# Designing an antibody Fv against a protein adenylyltransferase

The target is a protein adenylyltransferase, or possibly one domain of it. Its binding site spans a helical face where hydrophobic side chains lie among charged ones, along with neighbouring strands and loops.

Target sequence: MPPKNLTKNSILKLLNAHRTDFKQYSVKKLGLFGSYLNGKPKKNSDIDLFVELEKPTFDNYMELKFLLEGIFSRKIDLVTEGALKPALKYIKKEAAYAEVA

Starting Fv: VH: QVQLVQSGAEVKKPGASVKVSCKAFGYTFTEYGMHWVRQAPGQGLEWVGWIYLKRGRTKYAQKFQGRVTMTRDTSISTAYMELSRLRSDDTAVYYCARLVLLKYTPALDVWGQGTMVTVSS VL: DIQMTQSPSSVSASVGDRVTIACRASQDILSLLNWYQQRPGKAPQLLIYAASTLESGVPSRFSGSGSGTDFTLTINSLQPEDFATYYCQQSKSDSWTFGGGTKLEIK

Here is the predicted structure of the unmutated complex.
């Protein structure tokens, strides 16, 4: 059951609790960025997550996104390494990373 | 050659339903998604919704929620969009388009030829 | 929903001209913006994805730039086949939205 008031720490705790579930989709890195990282989320803000996949297939991306939406009962904006432009590489450096299996 | 071929033009009365088909050729149908986009005469593109072809999971634009149903038959590589309780402002060309991740970016790389649906009394 | 605003709604230009089309998002979409070209009577075709990456087979006279909320499509040295309508589209949210389109007409 997701907490009513999602925070940086509660999001990371939930991600860590499901870390073995992510391995089936080839997750190498999974990190929080955006408003929940910076402490300024609006009510029902989408959760911004950065991911690196070892096998970046369509199915691995989509199945991971669906799993995450189920965990948080929220829309997930799931951003991959390949979608980052040089000006946006700060997201990769500044994200708060979950533990991976 | 990768190609999407849609069913032919339809003329419907207000209150009826229409079901448009979109058959895929030249690729593994279930490895991608399928979006539906419409365009009223002289107007821009409007997103209707999409279906994850492997599992049949759908998402619809709010405007169409409750009136649109997207399905597929994976045995014949065909996607469907059904729109019910038709109104005259549903008159449009309806496109299917393949969802792909291009360097992990979602985009519509292959489009069907479009199906004209005319709703008139 | 994320609103996408294109400007201008139409532009007249001559073969050989340089044209710039603007697209603005109502909120930050990073670089998750695509451009489509639609020639008269035809289905749209993917032109640019991820704000600035040309789809395979697209001539180098097309370029895209921008991130965040402000994006541009530039066509250098217009050719006769470039007279079409251009649409931007955001793919950051699950509720995809298109800009209103920019019709590029021969002068």
């Amino acid at each position: 059951m997701p907490p009513k008031n999602l925070t940086k720490n509660s999001i990371l705790k939930l991600l860590n609790a499901h870390r073995t579930d992510f391995k089936q989709y080839s997750v190498k890195k999974l990190g929080l960025f955006g408003s929940y990282l910076n402490g300024k989320p609006k009510k029902n803000s989408d959760i911004d997550l950065f991911v690196e996949l070892e096998k970046p297939t369509f199915d691995n991306y989509m199945e991971l996104k669906f799993l995450l939406e189920g965990i948080f009962s929220r829309k997930i904006d799931l951003v991959t390494e390949g979608a980052l432009k040089p000006a946006l590489k700060y997201i990769k450096k500044e994200a708060a990373y979950a533990e991976v299996a | 050659q990768v190609q999407l071929v849609q069913s032919g033009a339809e003329v419907k009365k207000p209150g009826a339903s229409v079901k448009v088909s979109c058959k895929a050729f030249g690729y593994t149908f279930t490895e991608y998604g399928m979006h539906w986009v419409r365009q009223a005469p002289g107007q821009g593109l409007e997103w209707v919704g999409w279906i994850y072809l492997k599992r049949g999971r759908t998402k619809y634009a709010q405007k169409f929620q409750g009136r649109v149903t997207m399905t597929r038959d994976t045995s014949i590589s065909t996607a469907y969009m059904e729109l019910s309780r038709l109104r005259s402002d549903d008159t449009a060309v309806y496109y299917c388009a393949r969802l792909v991740l291009l360097k992990y970016t979602p985009a519509l790389d292959v489009w069907g030829q479009g199906t004209m649906v005319t709703v008139s009394s | 929903d994320i609103q996408m605003t294109q400007s201008p709604s139409s532009v007249s230009a001559s073969v050989g001209d340089r044209v710039t089309i603007a697209c603005r998002a109502s909120q930050d979409i990073l670089s998750l913006l695509n451009w489509y070209q639609q020639r008269p009577g035809k289905a749209p075709q993917l032109l640019i994805y991820a704000a600035s990456t040309l789809e395979s087979g697209v001539p180098s006279r097309f370029s895209g730039s921008g991130s965040g909320t402000d994006f541009t499509l530039t066509i250098n040295s217009l050719q006769p086949e470039d007279f079409a309508t251009y649409y931007c589209q955001q793919s950051k949210s699950d509720s995809w939205t298109f800009g209103g389109g920019t019709k590029l007409e021969i002068k």

Residues are numbered sequentially along each chain, not by an antibody scheme. Binder residues carry the prefix VH or VL, and unprefixed residues belong to the target. All structures and effects on binding described here are computed predictions, not measurements.

In the starting model, CDR-H2 covers the target's helical face, packing against F58, M62 and F66 and pairing basic side chains with D59, E63 and E69. CDR-H3 reaches F58, Y61 and the surface around P56, T80 and G82. CDR-L1 rests on a hydrophobic patch made of F33, V79, L88 and I91, CDR-L2 meets K85, and CDR-L3 forms salt bridges with D48, D77 and K65.

Each round applies one or more substitutions to the working design, meaning the best design so far, and is judged against it.

## Round 1: VH K103D

VH K103D, in CDR-H3, leaves predicted binding about the same. The lysine only grazes target G82 and A83, and so does the aspartate. A side chain this loosely engaged probably has little influence, even when its charge is reversed. The starting Fv remains the working design.

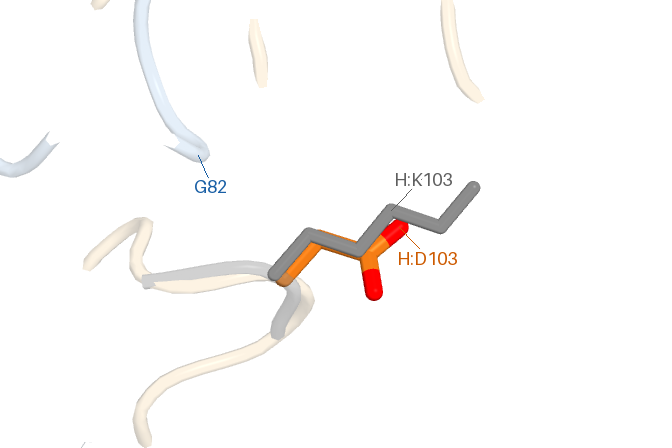
VH K103D beside target G82, with the old side chain in gray, the new one in orange and the target in blue. The close-ups each come from a single predicted structure, whose polar contacts are dashed; some don't hold up in repeat predictions, and the text doesn't count them.

## Round 2: VL K92T

With VL K92T, in CDR-L3, the Fv is predicted to bind more weakly. The lysine forms salt bridges with target D48 and D77, both on strands, and also packs against D77. The threonine cannot be placed reliably, so its contacts are unknown. It is short and uncharged, however, which makes loss of the charge pairing a likely explanation. The substitution is dropped.

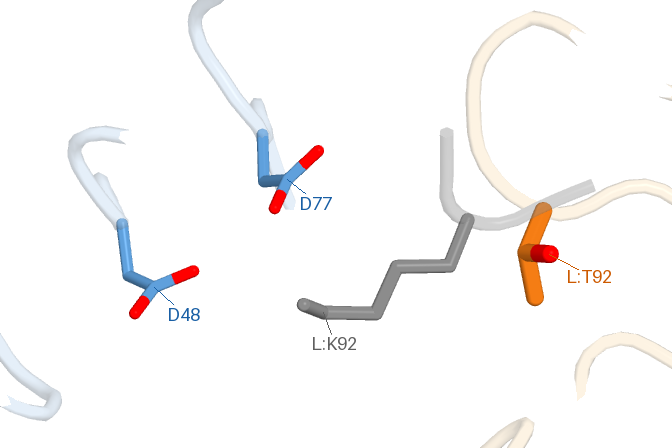
VL K92T with target D48 and D77.

## Round 3: VH Y52K

The CDR-H2 variant VH Y52K is predicted to bind far more weakly. The tyrosine lies against target F58, M62, E63 and F66 and hydrogen bonds to D59 and E63, serving both the hydrophobic and the polar parts of the helix.

The model gives no dependable position for the lysine. Its charge might seem to suit the nearby acids, but a thin, flexible chain probably cannot replace the broad surface of an aromatic ring. The working design keeps VH Y52.

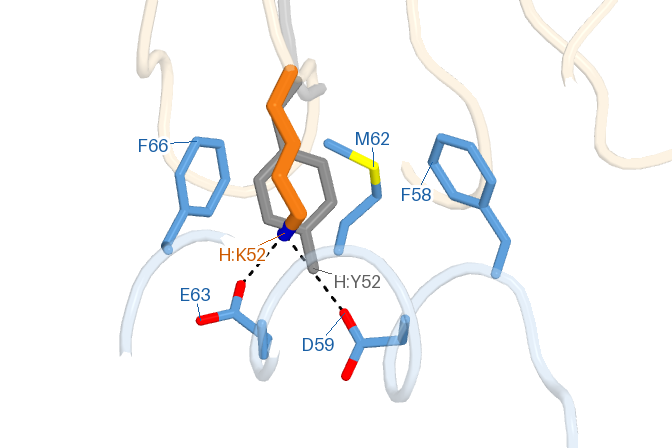
VH Y52K among target F58, D59, M62, E63 and F66.

## Round 4: VH Y52M

VH Y52M gives an Fv that is predicted to bind more weakly than the working design. Where the methionine would sit is uncertain. It is hydrophobic, which could suit target F58, M62 and F66 and may explain why the loss is smaller than with lysine. Yet it has neither the ring nor the hydroxyl of tyrosine, so hydrophobicity alone appears insufficient here. It is not carried forward.

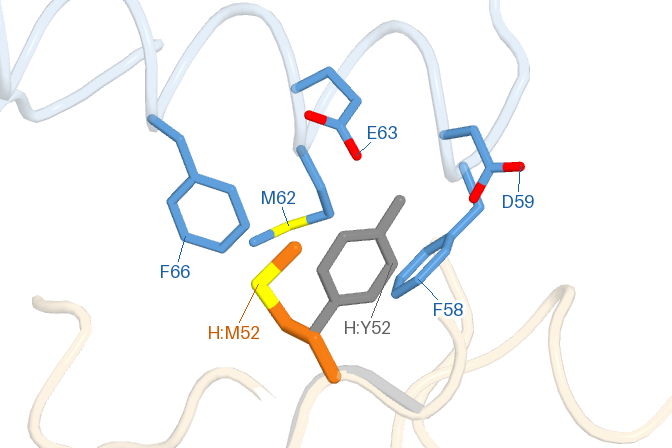
VH Y52M, laid onto the earlier design's pose, with target F58, D59, M62, E63 and F66.

## Round 5: VL S52D and VL W96P

With VL S52D in CDR-L2 and VL W96P in CDR-L3, the Fv is predicted to bind more tightly. At VL position 52, the serine's hydrogen bond to target K85 becomes a salt bridge from the aspartate. At VL position 96, neither tryptophan nor proline makes lasting contact with the target.

Elsewhere, VH R57 gains a salt bridge with E69, VL L32 packs against V79, and VL S93 hydrogen bonds to K75. The charge pair with K85 is a plausible contributor, and the proline may reshape CDR-L3, but their effects cannot be separated. Both substitutions enter the working design.

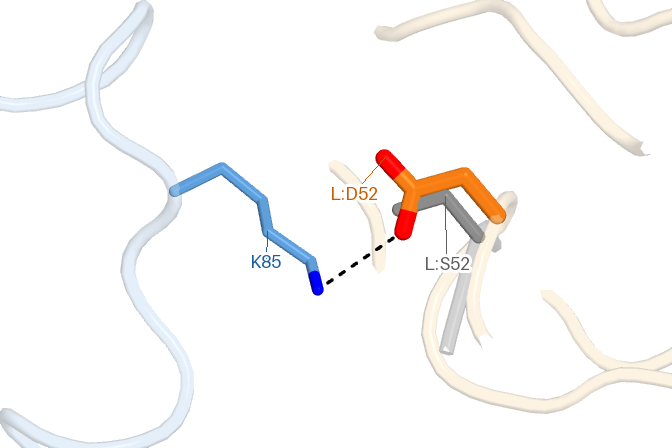
VL S52D beside target K85.

## Round 6: VL S95P

Adding VL S95P yields a design predicted to bind more tightly. Serine and proline alike only brush target K75, and the contacts that change belong to other residues. VL S93 trades its hydrogen bond to K75 for bonds to D46 and D77, while the backbone of VL D94 now bonds to K75. Packing is lost between VL L32 and V79 and between VL D94 and K65.

Proline restricts the backbone, so next to VL P96 it may hold CDR-L3 in a shape that presents its polar groups better. The substitution is kept.

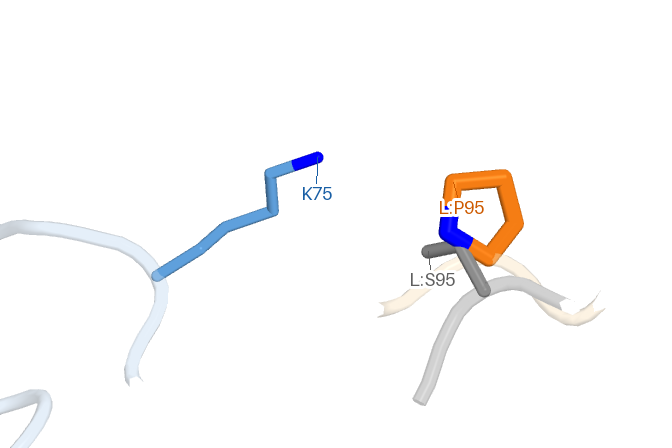
VL S95P near target K75.

## Round 7: VL A50W

VL A50W, in CDR-L2, makes no appreciable difference to predicted binding. The alanine has only marginal contact with target K85 in this comparison. The tryptophan packs against A83 and K85, hydrogen bonds to the backbone of A83, and bonds to K85 through its own backbone. VL L30 also gains packing against L88, while VL T53 loses its hydrogen bond to K85.

The added contacts bring no net benefit, and they do not make clear why. The working design retains alanine.

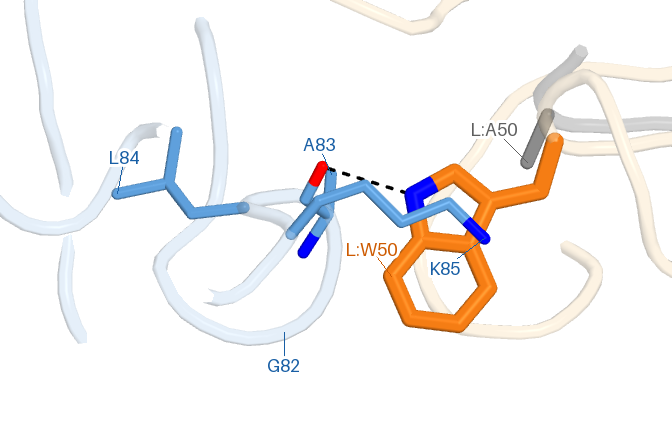
VL A50W alongside target G82, A83, L84 and K85.

## Round 8: VH Y104E

The CDR-H3 variant VH Y104E is predicted to bind more tightly. The tyrosine packs against target P56, G82 and A83, with its backbone hydrogen bonded to T80. The glutamate preserves that bond, packs against P56, T80 and G82, and adds a hydrogen bond to the backbone of G82. VH T105 now covers A83, and VH Y32 in CDR-H1 comes to rest on F58.

The glutamate forms no salt bridge. Its advantage may lie in satisfying an exposed backbone group while letting nearby residues settle closer. It joins the working design.

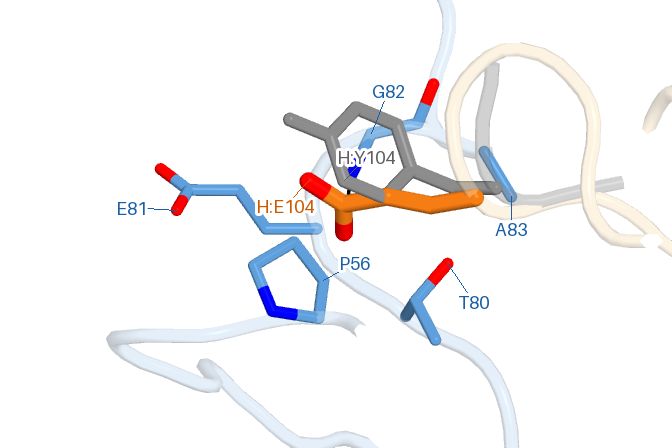
VH Y104E with target P56, T80, E81, G82 and A83.

## Round 9: VL S31G and VL D94K

Combining VL S31G in CDR-L1 with VL D94K in CDR-L3 gives an Fv predicted to bind more weakly. The serine packs against target K85, whereas the glycine merely skims L88. VL D94 forms a salt bridge with K65 but also sits near the like-charged E69. Lysine removes that repulsion and keeps the backbone hydrogen bond to K75, yet it loses the bridge to K65 and forms none with E69.

Reversing a charge beside target residues of both signs may simply exchange one repulsion for another. Either substitution could account for the loss, and neither is kept.

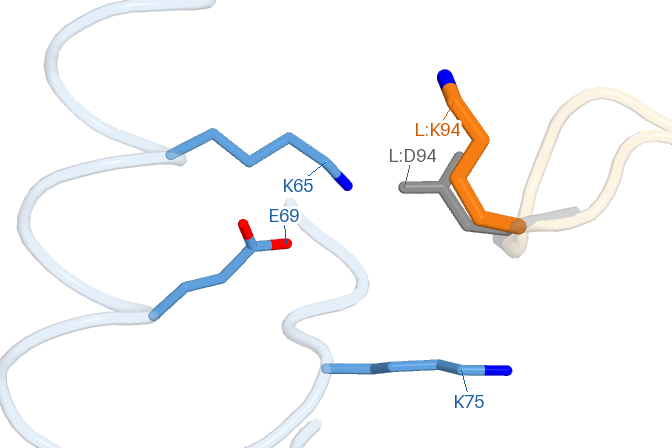
VL D94K with target K65, E69 and K75.

## Round 10: VH K54Y and VL P95D

The variant carrying VH K54Y in CDR-H2 and VL P95D in CDR-L3 is predicted to bind more weakly. The lysine's salt bridge with target D59 disappears, and the tyrosine hardly engages D59 or E63. The aspartate gains a salt bridge with K75, which the proline only brushes, and VH E104 adds a hydrogen bond to T80. However, VL S93 loses its bonds to D46 and D77, and VH Y32 leaves F58.

The cost could come from the lost pairing with D59, a looser CDR-L3, or both. The working design is unchanged.

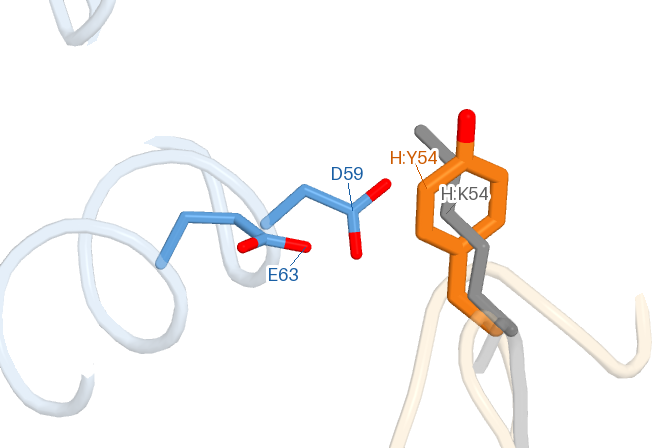
VH K54Y beside target D59 and E63.

## Round 11: VH L101Q and VH E104L

With VH L101Q and VH E104L, both in CDR-H3, the Fv is predicted to bind more weakly. VH L101 packs against target F58 and Y61, aromatic residues that the polar glutamine scarcely contacts. At VH position 104, leucine packs against P56, T80 and E81 and retains the backbone bond to T80, but the hydrogen bond to G82 is gone.

Further off, VH T105 gains packing against G82 and VL S93 bonds to K75, while VH Y32 loses F58 and VH R57 loses its bridge to E69. Each substitution removes a well-matched interaction, so both may contribute. Both are discarded.

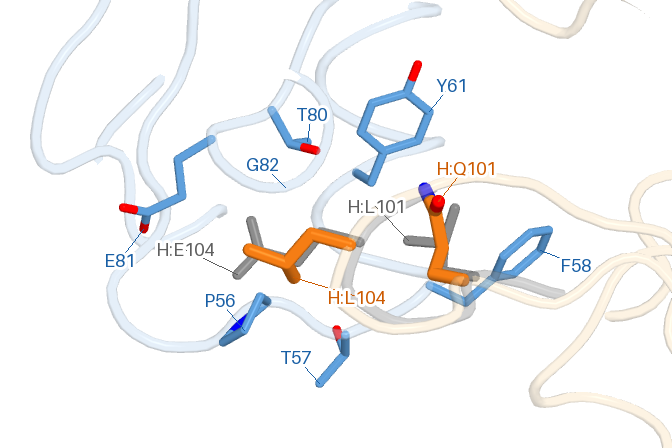
VH E104L and VH L101Q with target P56, T57, F58, Y61, T80, E81 and G82.

## Round 12: VH R57K and VL L30D

VH R57K in CDR-H2 and VL L30D in CDR-L1 produce a design predicted to bind more weakly. The lysine maintains the arginine's packing against target F66 but not its salt bridge with E69. VL L30 sits against F33, V79 and I91, whereas the aspartate makes only glancing contact with that patch. VL K92 also loses its bridge to D77, and VL D52 gains packing against K85.

Placing a carboxylate on a hydrophobic surface is the likelier cause, since it sheds water without finding a polar partner, although this round does not isolate it. Neither substitution is carried forward.

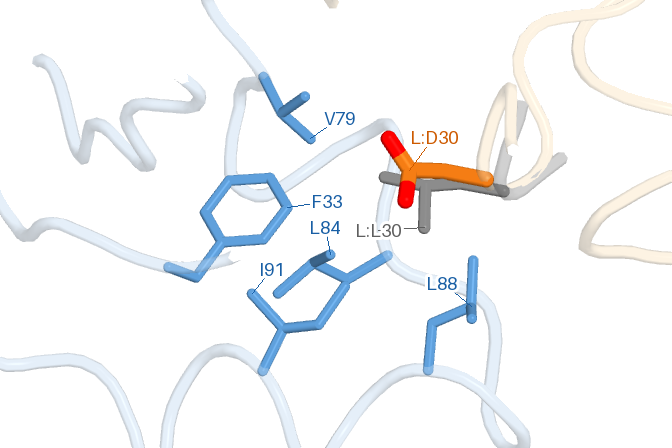
VL L30D among target F33, V79, L84, L88 and I91.

## Round 13: VH K59H

The CDR-H2 variant VH K59H is predicted to bind about as tightly as the working design. The lysine's salt bridge with target E69 gives way to histidine packing against F66. The new contact may offset the old one, or the bridge may matter little because VH R57 also pairs with E69. The lysine stays.

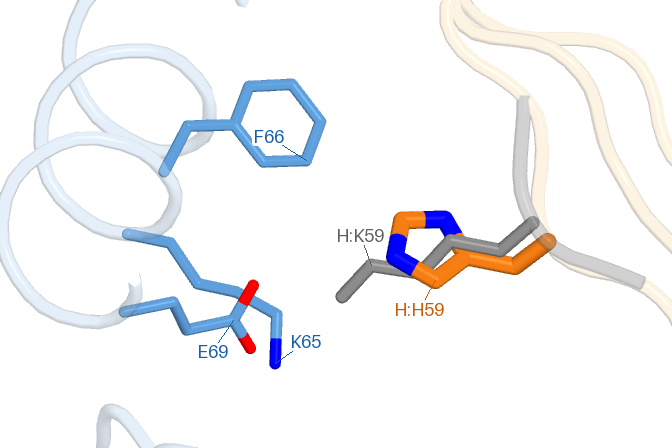
VH K59H with target K65, F66 and E69.

## Round 14: VL A50D and VL K92H

Together, VL A50D in CDR-L2 and VL K92H in CDR-L3 leave predicted binding essentially level. The aspartate keeps the alanine's backbone hydrogen bond to target K85 and adds packing and a salt bridge there. The histidine still lies against D77 but lacks the lysine's bridges to D48 and D77. VL S31 gains a hydrogen bond to the backbone of A83.

Given round 2, a gain at K85 may be cancelling a loss at the aspartates. Alternatively, histidine may stand in for lysine better than threonine does. The pair is not adopted.

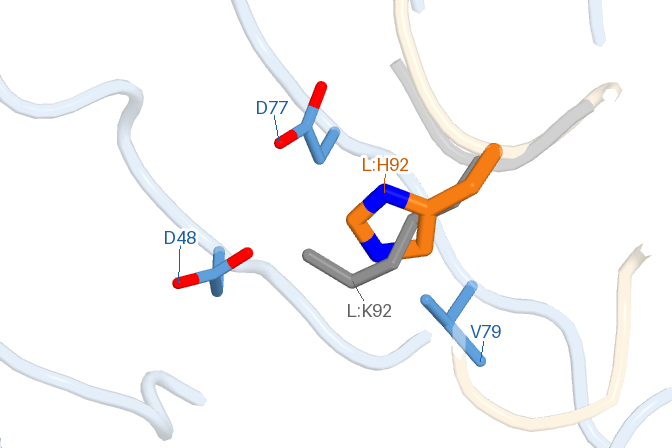
VL K92H with target D48, D77 and V79.

## Round 15: VH R57I

Predicted binding holds steady with VH R57I in CDR-H2. Like arginine, isoleucine packs against target F66, but it cannot form the salt bridge with E69. That bridge therefore appears dispensable, which adds to the suspicion that VL L30D is behind the loss in round 12. The working design keeps arginine.

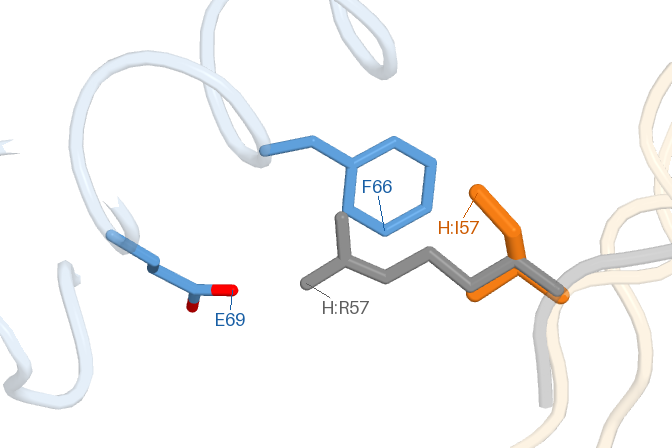
VH R57I beside target F66 and E69.

## The final design

The best design is the one reached in round 8, carrying VH Y104E, VL S52D, VL S95P and VL W96P. It is predicted to bind far more tightly than the starting Fv, and its interface is modelled with confidence.

Final Fv: VH: QVQLVQSGAEVKKPGASVKVSCKAFGYTFTEYGMHWVRQAPGQGLEWVGWIYLKRGRTKYAQKFQGRVTMTRDTSISTAYMELSRLRSDDTAVYYCARLVLLKETPALDVWGQGTMVTVSS VL: DIQMTQSPSSVSASVGDRVTIACRASQDILSLLNWYQQRPGKAPQLLIYAADTLESGVPSRFSGSGSGTDFTLTINSLQPEDFATYYCQQSKSDPPTFGGGTKLEIK

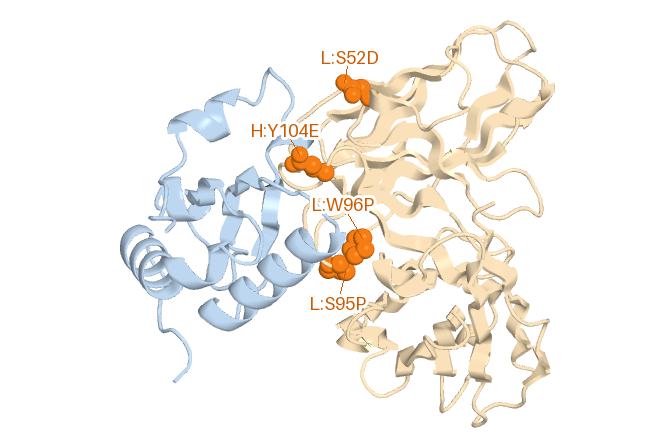
The whole final complex, with the target in pale blue, the binder in pale orange and the side chains that differ from the start as orange spheres.

## What this target wants from a binder

On the helical face, the predictions most clearly favor VH Y52, which combines aromatic packing against F58, M62 and F66 with hydrogen bonds to D59 and E63. They also appear to favor hydrophobic side chains at VH L101, facing F58 and Y61, and at VL L30, facing F33, V79 and I91, although that evidence comes from paired substitutions.

Among the polar positions, the predictions favor VH E104 against the backbone at G82, and lysine over threonine at VL position 92, opposite D48 and D77. Paired substitutions give more tentative support to VL D52 opposite K85, VH K54 opposite D59 and VL D94 opposite K65. VL P95, alongside VL P96, seems to help through loop shape. VH positions 57, 59 and 103 and VL position 50 each tolerate a change without a predicted gain.

The predictions argue against replacing VH Y52 with lysine or methionine and, less firmly, against putting polar side chains on the hydrophobic patches or giving up the charge pairs with D48, D59, K65 and D77 without compensation.